User: The target is type-4 uracil-DNA glycosylase.

Target sequence: MPVPGKGNPNSKIIFLGESPGPQESKRGEPFIGPSGKFLDKLLDSIGIKREDVFITSPVKYYPGKRAPTNEEIMHGMIHTSKQIEIINPKLIVMLGNVALKALFPNEKFAITEIHGKTIEKNNRIYFPTFHPSAARRFPKVREKMLNDFKKLKLLIDKLKLR

Starting nanobody, numbered sequentially: QVQLQESGGGLVQAGGSLKLSCTASGLVDRIDDMGWFRQIARKKREFVASIDVITGSTNYLDSVKGRFIISRDDAKNTLYLQMNSLKPEDTAVYYCAAKLFIRIGGSPDDNYYWGQGTQVTVSS

A model of the two together, with the target as the first chain:
Amino acid sequence: MPVPGKGNPNSKIIFLGESPGPQESKRGEPFIGPSGKFLDKLLDSIGIKREDVFITSPVKYYPGKRAPTNEEIMHGMIHTSKQIEIINPKLIVMLGNVALKALFPNEKFAITEIHGKTIEKNNRIYFPTFHPSAARRFPKVREKMLNDFKKLKLLIDKLKLR
Amino acid sequence: QVQLQESGGGLVQAGGSLKLSCTASGLVDRIDDMGWFRQIARKKREFVASIDVITGSTNYLDSVKGRFIISRDDAKNTLYLQMNSLKPEDTAVYYCAAKLFIRIGGSPDDNYYWGQGTQVTVSS
């Protein structure tokens, strides 16, 4: 089952993940598995409700127990680029390396080096942080992601995106 | 483009205090981090302190913790370094630095700006 995305189609903010897991694929909804529940805790911590933002991933289909291939990312980005164009957000939060590579394929960015560093392109702000699945498994990544979300909250307030 | 103007350096006796200022102008709403670096004669420039402009989180070189306090006045776009309990080893040229949001399509070096430096001399 495809997972095209969910939330507010008029949102100033998009959260961009990696790919659906098994639970997401069954229901056609993004971030409803264990990583999604952790994302909910992060959103709650900064006062954001799912219905007030748009949540999607570059890859729209569950790839199996593996990371998506570059071909799968490029194919899914055909649809994701149209979603971004239509929604026209002021801020895109990139959750992990797949989202980062999907939006900036010509840059040599690594999430471990650039997380929490604000990026600007064509009057749009991009905020890279870790994927919730990595933060769930690795306590040091979790700490960094929590700090990134504290910064994200204040950046959203500074940009008046609520 | 950001321009940084430092002031407040000078000569002080050991145990004394100085307060450095750095005023930013230009694209100040794109500043992500600010900090202080110092260069002791014939040595590499070393990190002293930084502040995340968005969160206010600070970081310090271990040898200055408890003696130096970095702060920022957002309304004036001015960075400060309060230097207390100064030692002769703190003698250096102090540089203000600003790191902007990462701009796609530019040089990586385009994201970092430096002031001209201000001399701090601590006599024994």

Advisor: Every structure and binding outcome discussed here is a computational prediction, not a measurement.

User: What happens on mutating the binder's aspartate 32 to tyrosine, in CDR1?

Advisor: The variant ranks lower than the starting design, which remains the template. Asp32 forms a salt bridge with the target's Lys151 and a hydrogen bond to the backbone of Thr118, whereas tyrosine rests against Lys117. The binder shifts, and its Arg30 and Asp52 lose their salt bridges to the target's Glu120 and Lys151. New ones form elsewhere but apparently do not compensate.

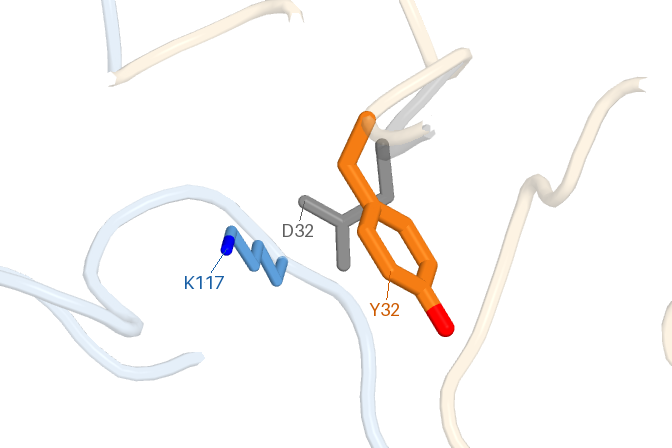
Aspartate 32 to tyrosine near the target's Lys117, with the old binder overlaid on the new pose, the old side chain gray, the new one orange and target residues blue. Only one of the repeated predictions is pictured each time, with dashes for its possible hydrogen bonds; the text goes by what most predictions agree on, which may be fewer bonds.

User: What about isoleucine 102 to tryptophan, in CDR3?

Advisor: It underperforms in silico. Ile102 nestles against the target's Ile114 and Ile119 while its backbone hydrogen-bonds to those of Thr118 and Glu120, like a neighboring strand in a sheet. With tryptophan, the binder has no reliable placement. The double ring may be too bulky for that pairing.

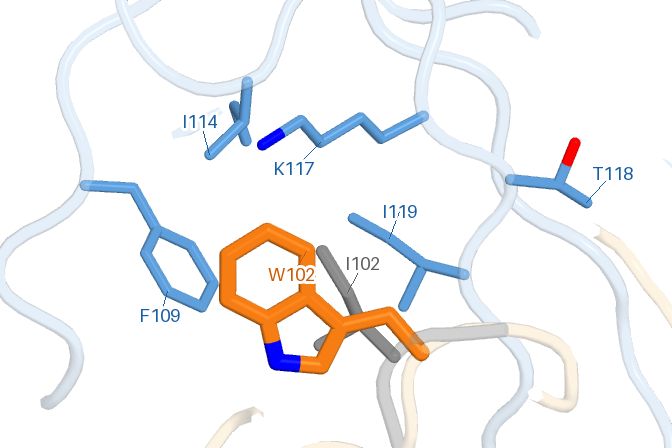
Isoleucine 102 to tryptophan, with the target's Phe109, Ile114 and Ile119.

User: And isoleucine 102 to serine?

Advisor: This is predicted to impair binding severely, again leaving the binding geometry uncertain. Serine is small and polar, so it probably cannot cover the hydrophobic surface of the target's Ile114 and Ile119. It also favors an extended backbone less than isoleucine does.

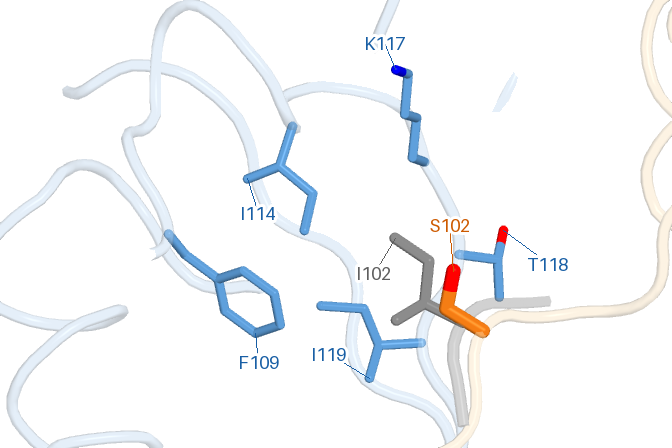
Isoleucine 102 to serine, beside the target's Ile114, Thr118 and Ile119.

User: How does aspartate 32 to leucine fare?

Advisor: It ranks far lower, and no dependable pose emerges. Leucine's side chain can neither pair with the charge of the target's Lys151 nor hydrogen-bond to the Thr118 backbone. Together with the tyrosine result, this suggests that the carboxylate helps position the binder.

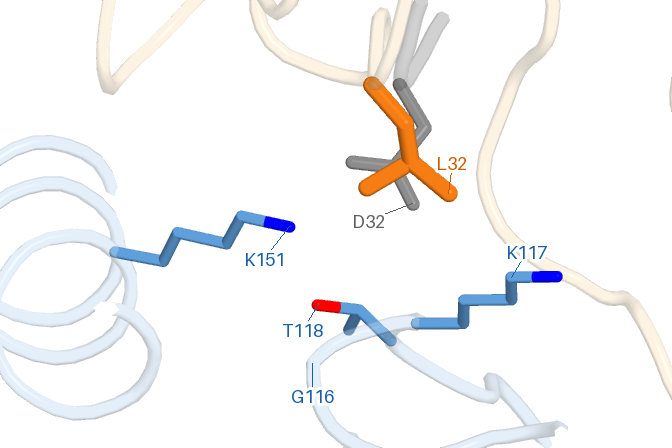
Aspartate 32 to leucine, with the target's Lys117, Thr118 and Lys151.

User: What does isoleucine 102 to phenylalanine do?

Advisor: The variant is predicted to bind more weakly. Phenylalanine keeps the backbone pairing and still touches the target's Ile119, but loses Ile114. The binder also gives up the hydrogen bonds from its Asp32 to Thr118 and from its Ile104 to Glu120, so the ring may be disturbing the fit nearby.

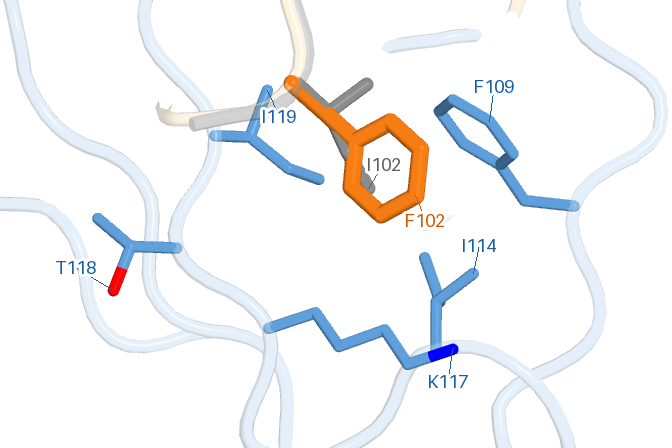
Isoleucine 102 to phenylalanine, with the target's Ile114, Thr118 and Ile119.

User: In CDR2, what about isoleucine 54 to tyrosine?

Advisor: It ranks about level with the template, which stays as it is. Ile54 lies against Lys151, Leu154 and Leu155 on a target helix. Tyrosine keeps those contacts and reaches Lys158, but the binder's Thr55 loses touch with Leu154. The gain and loss may cancel.

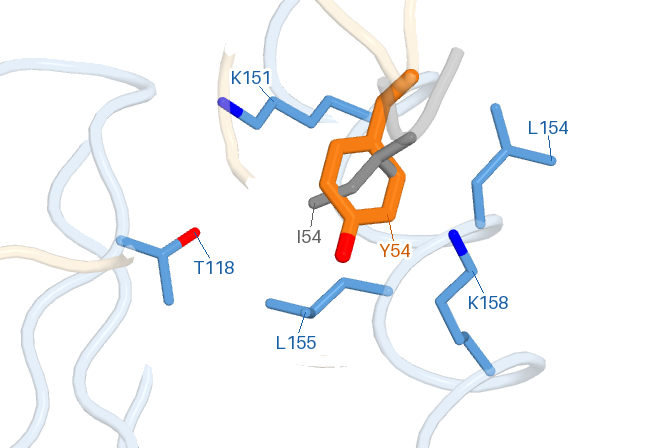
Isoleucine 54 to tyrosine, against the target's Lys151, Leu154, Leu155 and Lys158.

User: And isoleucine 54 to glutamate?

Advisor: That is predicted to destabilize the complex greatly, and the binder cannot be placed with confidence. The target's nearby lysines might seem to invite an acid, but isoleucine also covers Leu154 and Leu155. Burying a charge against those leucines would likely be costly.

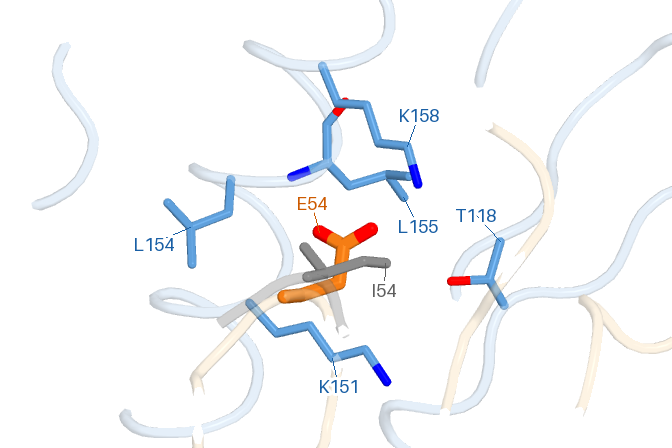
Isoleucine 54 to glutamate, with the target's Lys151, Leu154 and Leu155.

User: What about isoleucine 54 to leucine?

Advisor: This variant outperforms the template in silico and takes its place. Leucine keeps the target's Lys151 and Leu155 and trades Leu154 for Lys158. It is as large and hydrophobic as isoleucine but branches farther from the backbone, which may fit better among the helix's leucines and the nonpolar stems of its lysines.

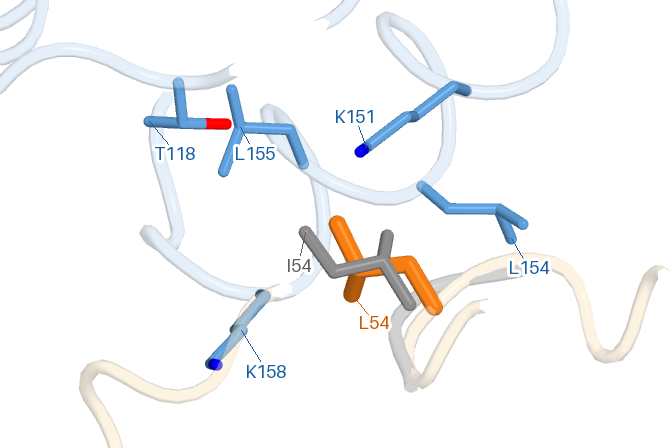
Isoleucine 54 to leucine, with the target's Lys151, Leu155 and Lys158.

User: With Leu54 in place, how does isoleucine 102 to phenylalanine fare?

Advisor: It ranks far below the new template. Here isoleucine and phenylalanine both touch the target's Phe109 and Ile119, and both pair with the backbone of Thr118 and Glu120. The contacts do not explain the drop, though phenylalanine is disfavored on both templates.

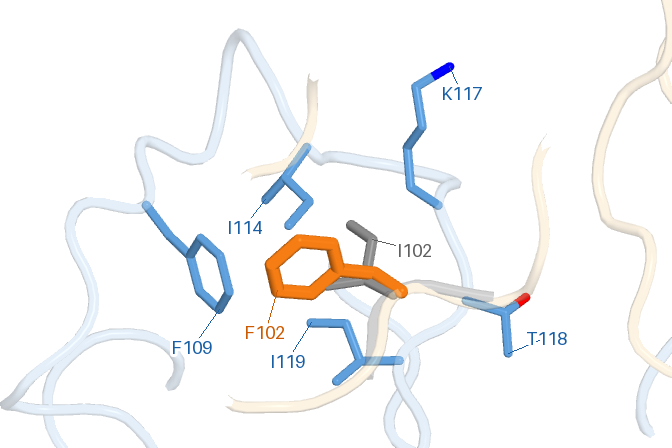
Isoleucine 102 to phenylalanine, beside the target's Phe109, Thr118 and Ile119.

User: What happens with phenylalanine 101 to tryptophan, in CDR3?

Advisor: The mutation is predicted to improve binding, so the template now carries both Leu54 and Trp101. Phe101 sits against Thr118 and Ile125 on the target's strand region. Tryptophan keeps both and extends to Lys158 on the helix. Its broader ring probably helps by spanning the two surfaces.

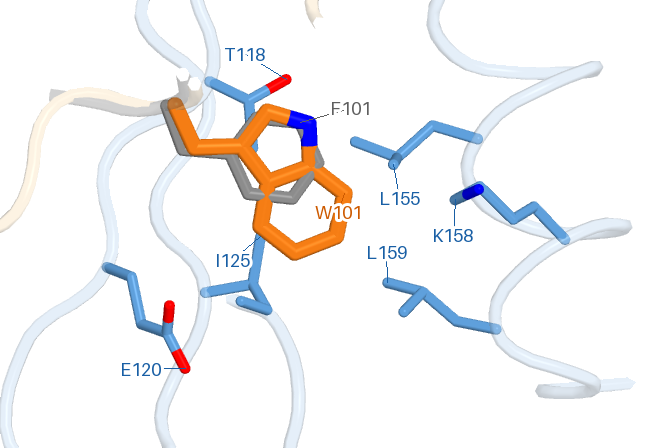
Phenylalanine 101 to tryptophan, with the target's Thr118, Ile125 and Lys158.

User: What about leucine 54 to lysine?

Advisor: The variant is predicted to bind much more weakly. In this template Leu54 contacts the target's Lys151, Leu154 and Leu155, while with lysine there is no trustworthy pose. A positive charge would face both leucines and other lysines, a likely double penalty.

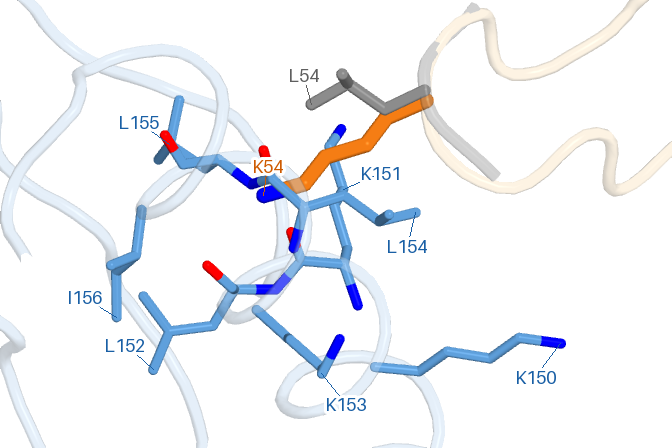
Leucine 54 to lysine, overlaid on the earlier design's pose, with the target's Lys151, Leu154 and Leu155.

User: And leucine 54 to phenylalanine?

Advisor: It underperforms badly in silico. The ring keeps the target's Lys151 and Leu154 but loses Leu155, which the binder's Trp101 now touches, and the binder's Asp52 stops packing against Lys151. Tyrosine matched isoleucine here before Trp101 was present, so rings are not simply excluded. A ring may fit less well than leucine, especially with tryptophan sharing the helix.

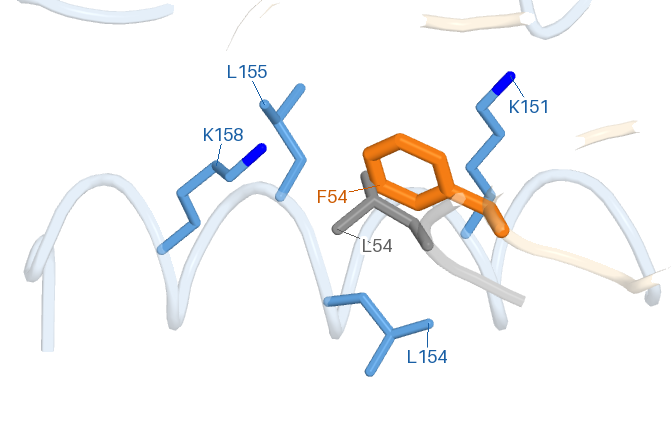
Leucine 54 to phenylalanine, against the target's Lys151, Leu154 and Leu155.

User: How does isoleucine 104 to proline, in CDR3, turn out?

Advisor: It is predicted to stabilize the complex, and Pro104 joins the template. Isoleucine touches the target's Phe104, Glu107, Phe109, Ile119 and Lys121, and makes a backbone hydrogen bond with Glu120. Proline keeps that packing except for Phe109 but, having no amide hydrogen, loses the bond. Meanwhile the binder's Ile102 picks up Phe109, and the backbone of its Gly105 hydrogen-bonds to Glu107. Proline's rigid ring may hold the loop in a shape that favors these contacts.

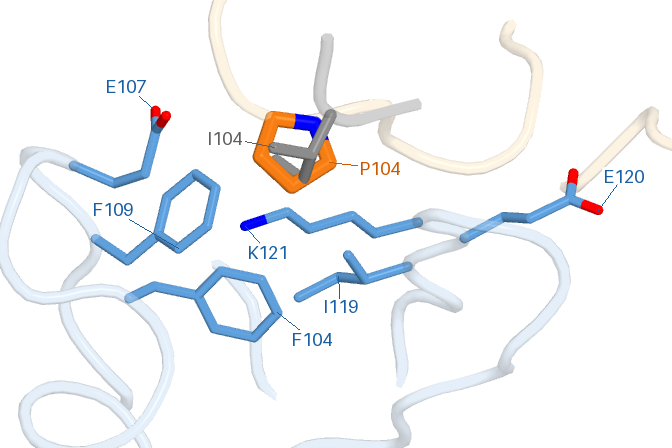
Isoleucine 104 to proline, among the target's Phe104, Glu107, Phe109, Ile119 and Lys121.

User: What about proline 104 to lysine?

Advisor: This variant ranks far lower. Proline fits against the target's Phe104, Glu107, Ile119 and Lys121, whereas lysine makes no lasting contact, even with the acidic Glu107. A long, flexible, charged side chain seems poorly suited to this partly hydrophobic site.

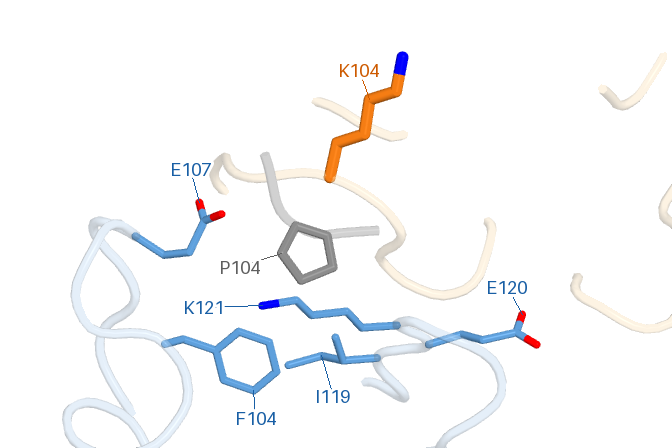
Proline 104 to lysine, with the target's Phe104, Glu107, Ile119 and Lys121.

User: What does leucine 54 to alanine do?

Advisor: It is predicted to impair binding sharply. Where leucine covers the target's Lys151, Leu154 and Leu155, alanine only grazes Leu154. The binder also loses Asp32's salt bridge to Lys151 and Arg30's packing against Glu120. Enough nonpolar bulk here probably steadies the surrounding interface too.

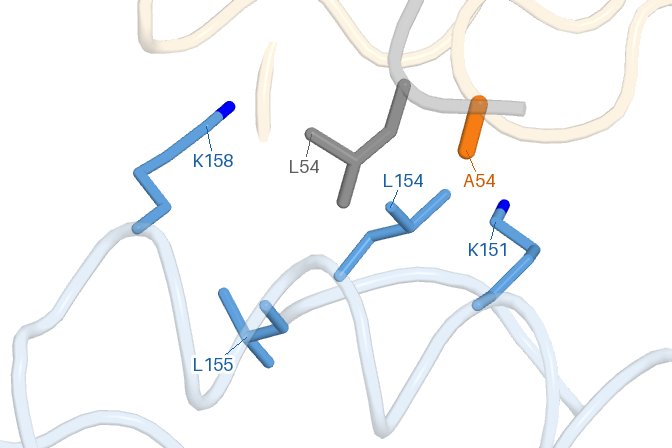
Leucine 54 to alanine, with the target's Lys151, Leu154 and Leu155.

User: And glycine 105 to tyrosine, in CDR3?

Advisor: The complex is predicted to be much less stable. Gly105 hydrogen-bonds through its backbone to the target's Glu107, and with tyrosine the binder's position is unresolved. The loop may need backbone angles that glycine adopts easily, or may lack room for a ring. This mutation alone cannot distinguish the two.

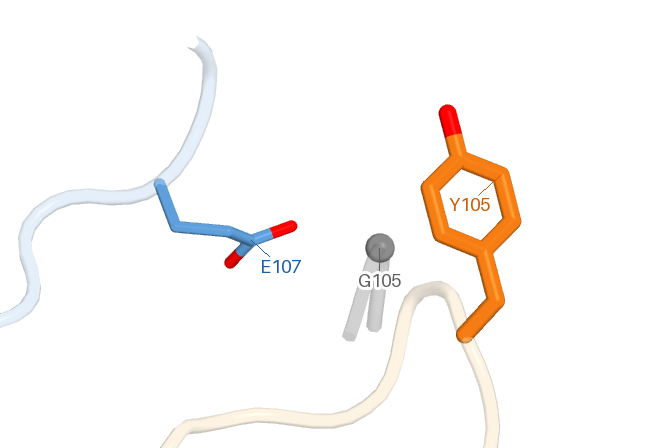
Glycine 105 to tyrosine, overlaid on the earlier design's pose, with the target's Glu107.

User: How about proline 104 to phenylalanine?

Advisor: It underperforms the template in silico. Phenylalanine keeps proline's partners, adds the target's Phe109 and restores the backbone bond with Glu120. However, the binder's Ile102 loses Phe109, its Trp101 loses Glu120, and its Asp32 loses the hydrogen bond to Thr118. Richer contact at this position seems to come at the expense of the wider fit.

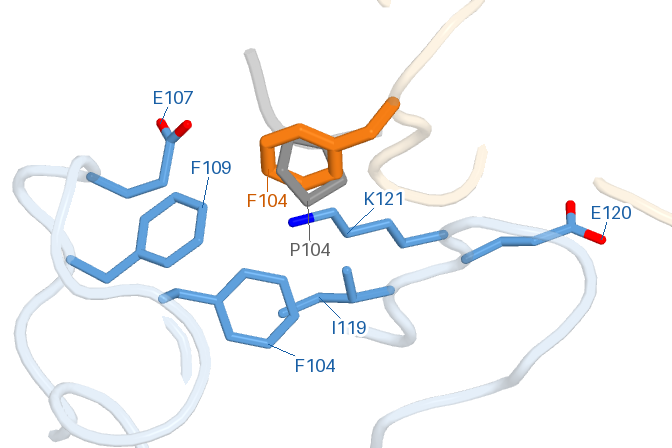
Proline 104 to phenylalanine, among the target's Phe104, Glu107, Phe109, Ile119 and Glu120.

User: What happens with aspartate 29 to glutamine, in CDR1?

Advisor: Predicted binding is essentially unchanged, and the template keeps Asp29. Both residues hydrogen-bond to the target's Lys158 through their backbone, which may explain why the side chain matters little. The binder's Trp101 loses its contact with Lys158 at no evident cost, so that contact may not be all that tryptophan contributes.

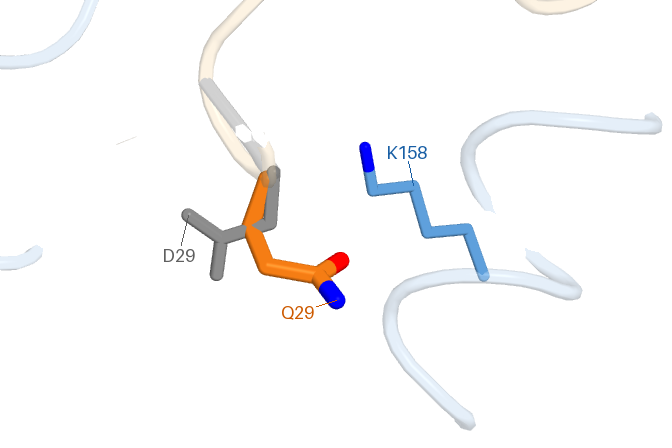
Aspartate 29 to glutamine, beside the target's Lys158.

User: Which design comes out best overall?

Advisor: The one combining isoleucine 54 to leucine, phenylalanine 101 to tryptophan and isoleucine 104 to proline. It ranks far higher than the starting nanobody, and its interface is predicted with confidence.

Its sequence is: QVQLQESGGGLVQAGGSLKLSCTASGLVDRIDDMGWFRQIARKKREFVASIDVLTGSTNYLDSVKGRFIISRDDAKNTLYLQMNSLKPEDTAVYYCAAKLWIRPGGSPDDNYYWGQGTQVTVSS

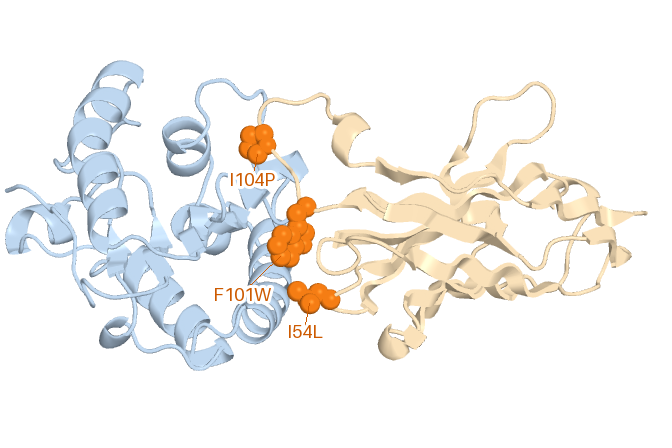
The whole final complex, with the target pale blue, the binder pale orange and the side chains that differ from the start as orange spheres.

User: What does this target want from a binder?

Advisor: The predictions favor a CDR3 that pairs with the target's backbone at Thr118 and Glu120, flanked by well-fitted hydrophobic side chains. On the binder, that means a broad tryptophan at 101 over the target's Thr118 and Ile125, and isoleucine at 102 against Phe109, Ile114 and Ile119. Proline is preferred at 104, followed by a glycine whose backbone reaches the target's Glu107.

On the target's helix, they favor a medium-sized aliphatic residue at binder position 54, with leucine the best of those tried. They also favor keeping the binder's Asp32, which joins its Asp52 in salt bridges to the target's Lys151. The binder's Arg30 and Arg103 pair with the target's Glu120, though they and Asp52 are not tested by mutation. Position 29 tolerates glutamine.

The predictions argue against a charge, alanine or phenylalanine at 54, aromatic rings or serine at 102, lysine or phenylalanine at 104, tyrosine at 105, and tyrosine or leucine at 32. Throughout, they tend to favor side chains that fit their own site while leaving neighboring contacts intact.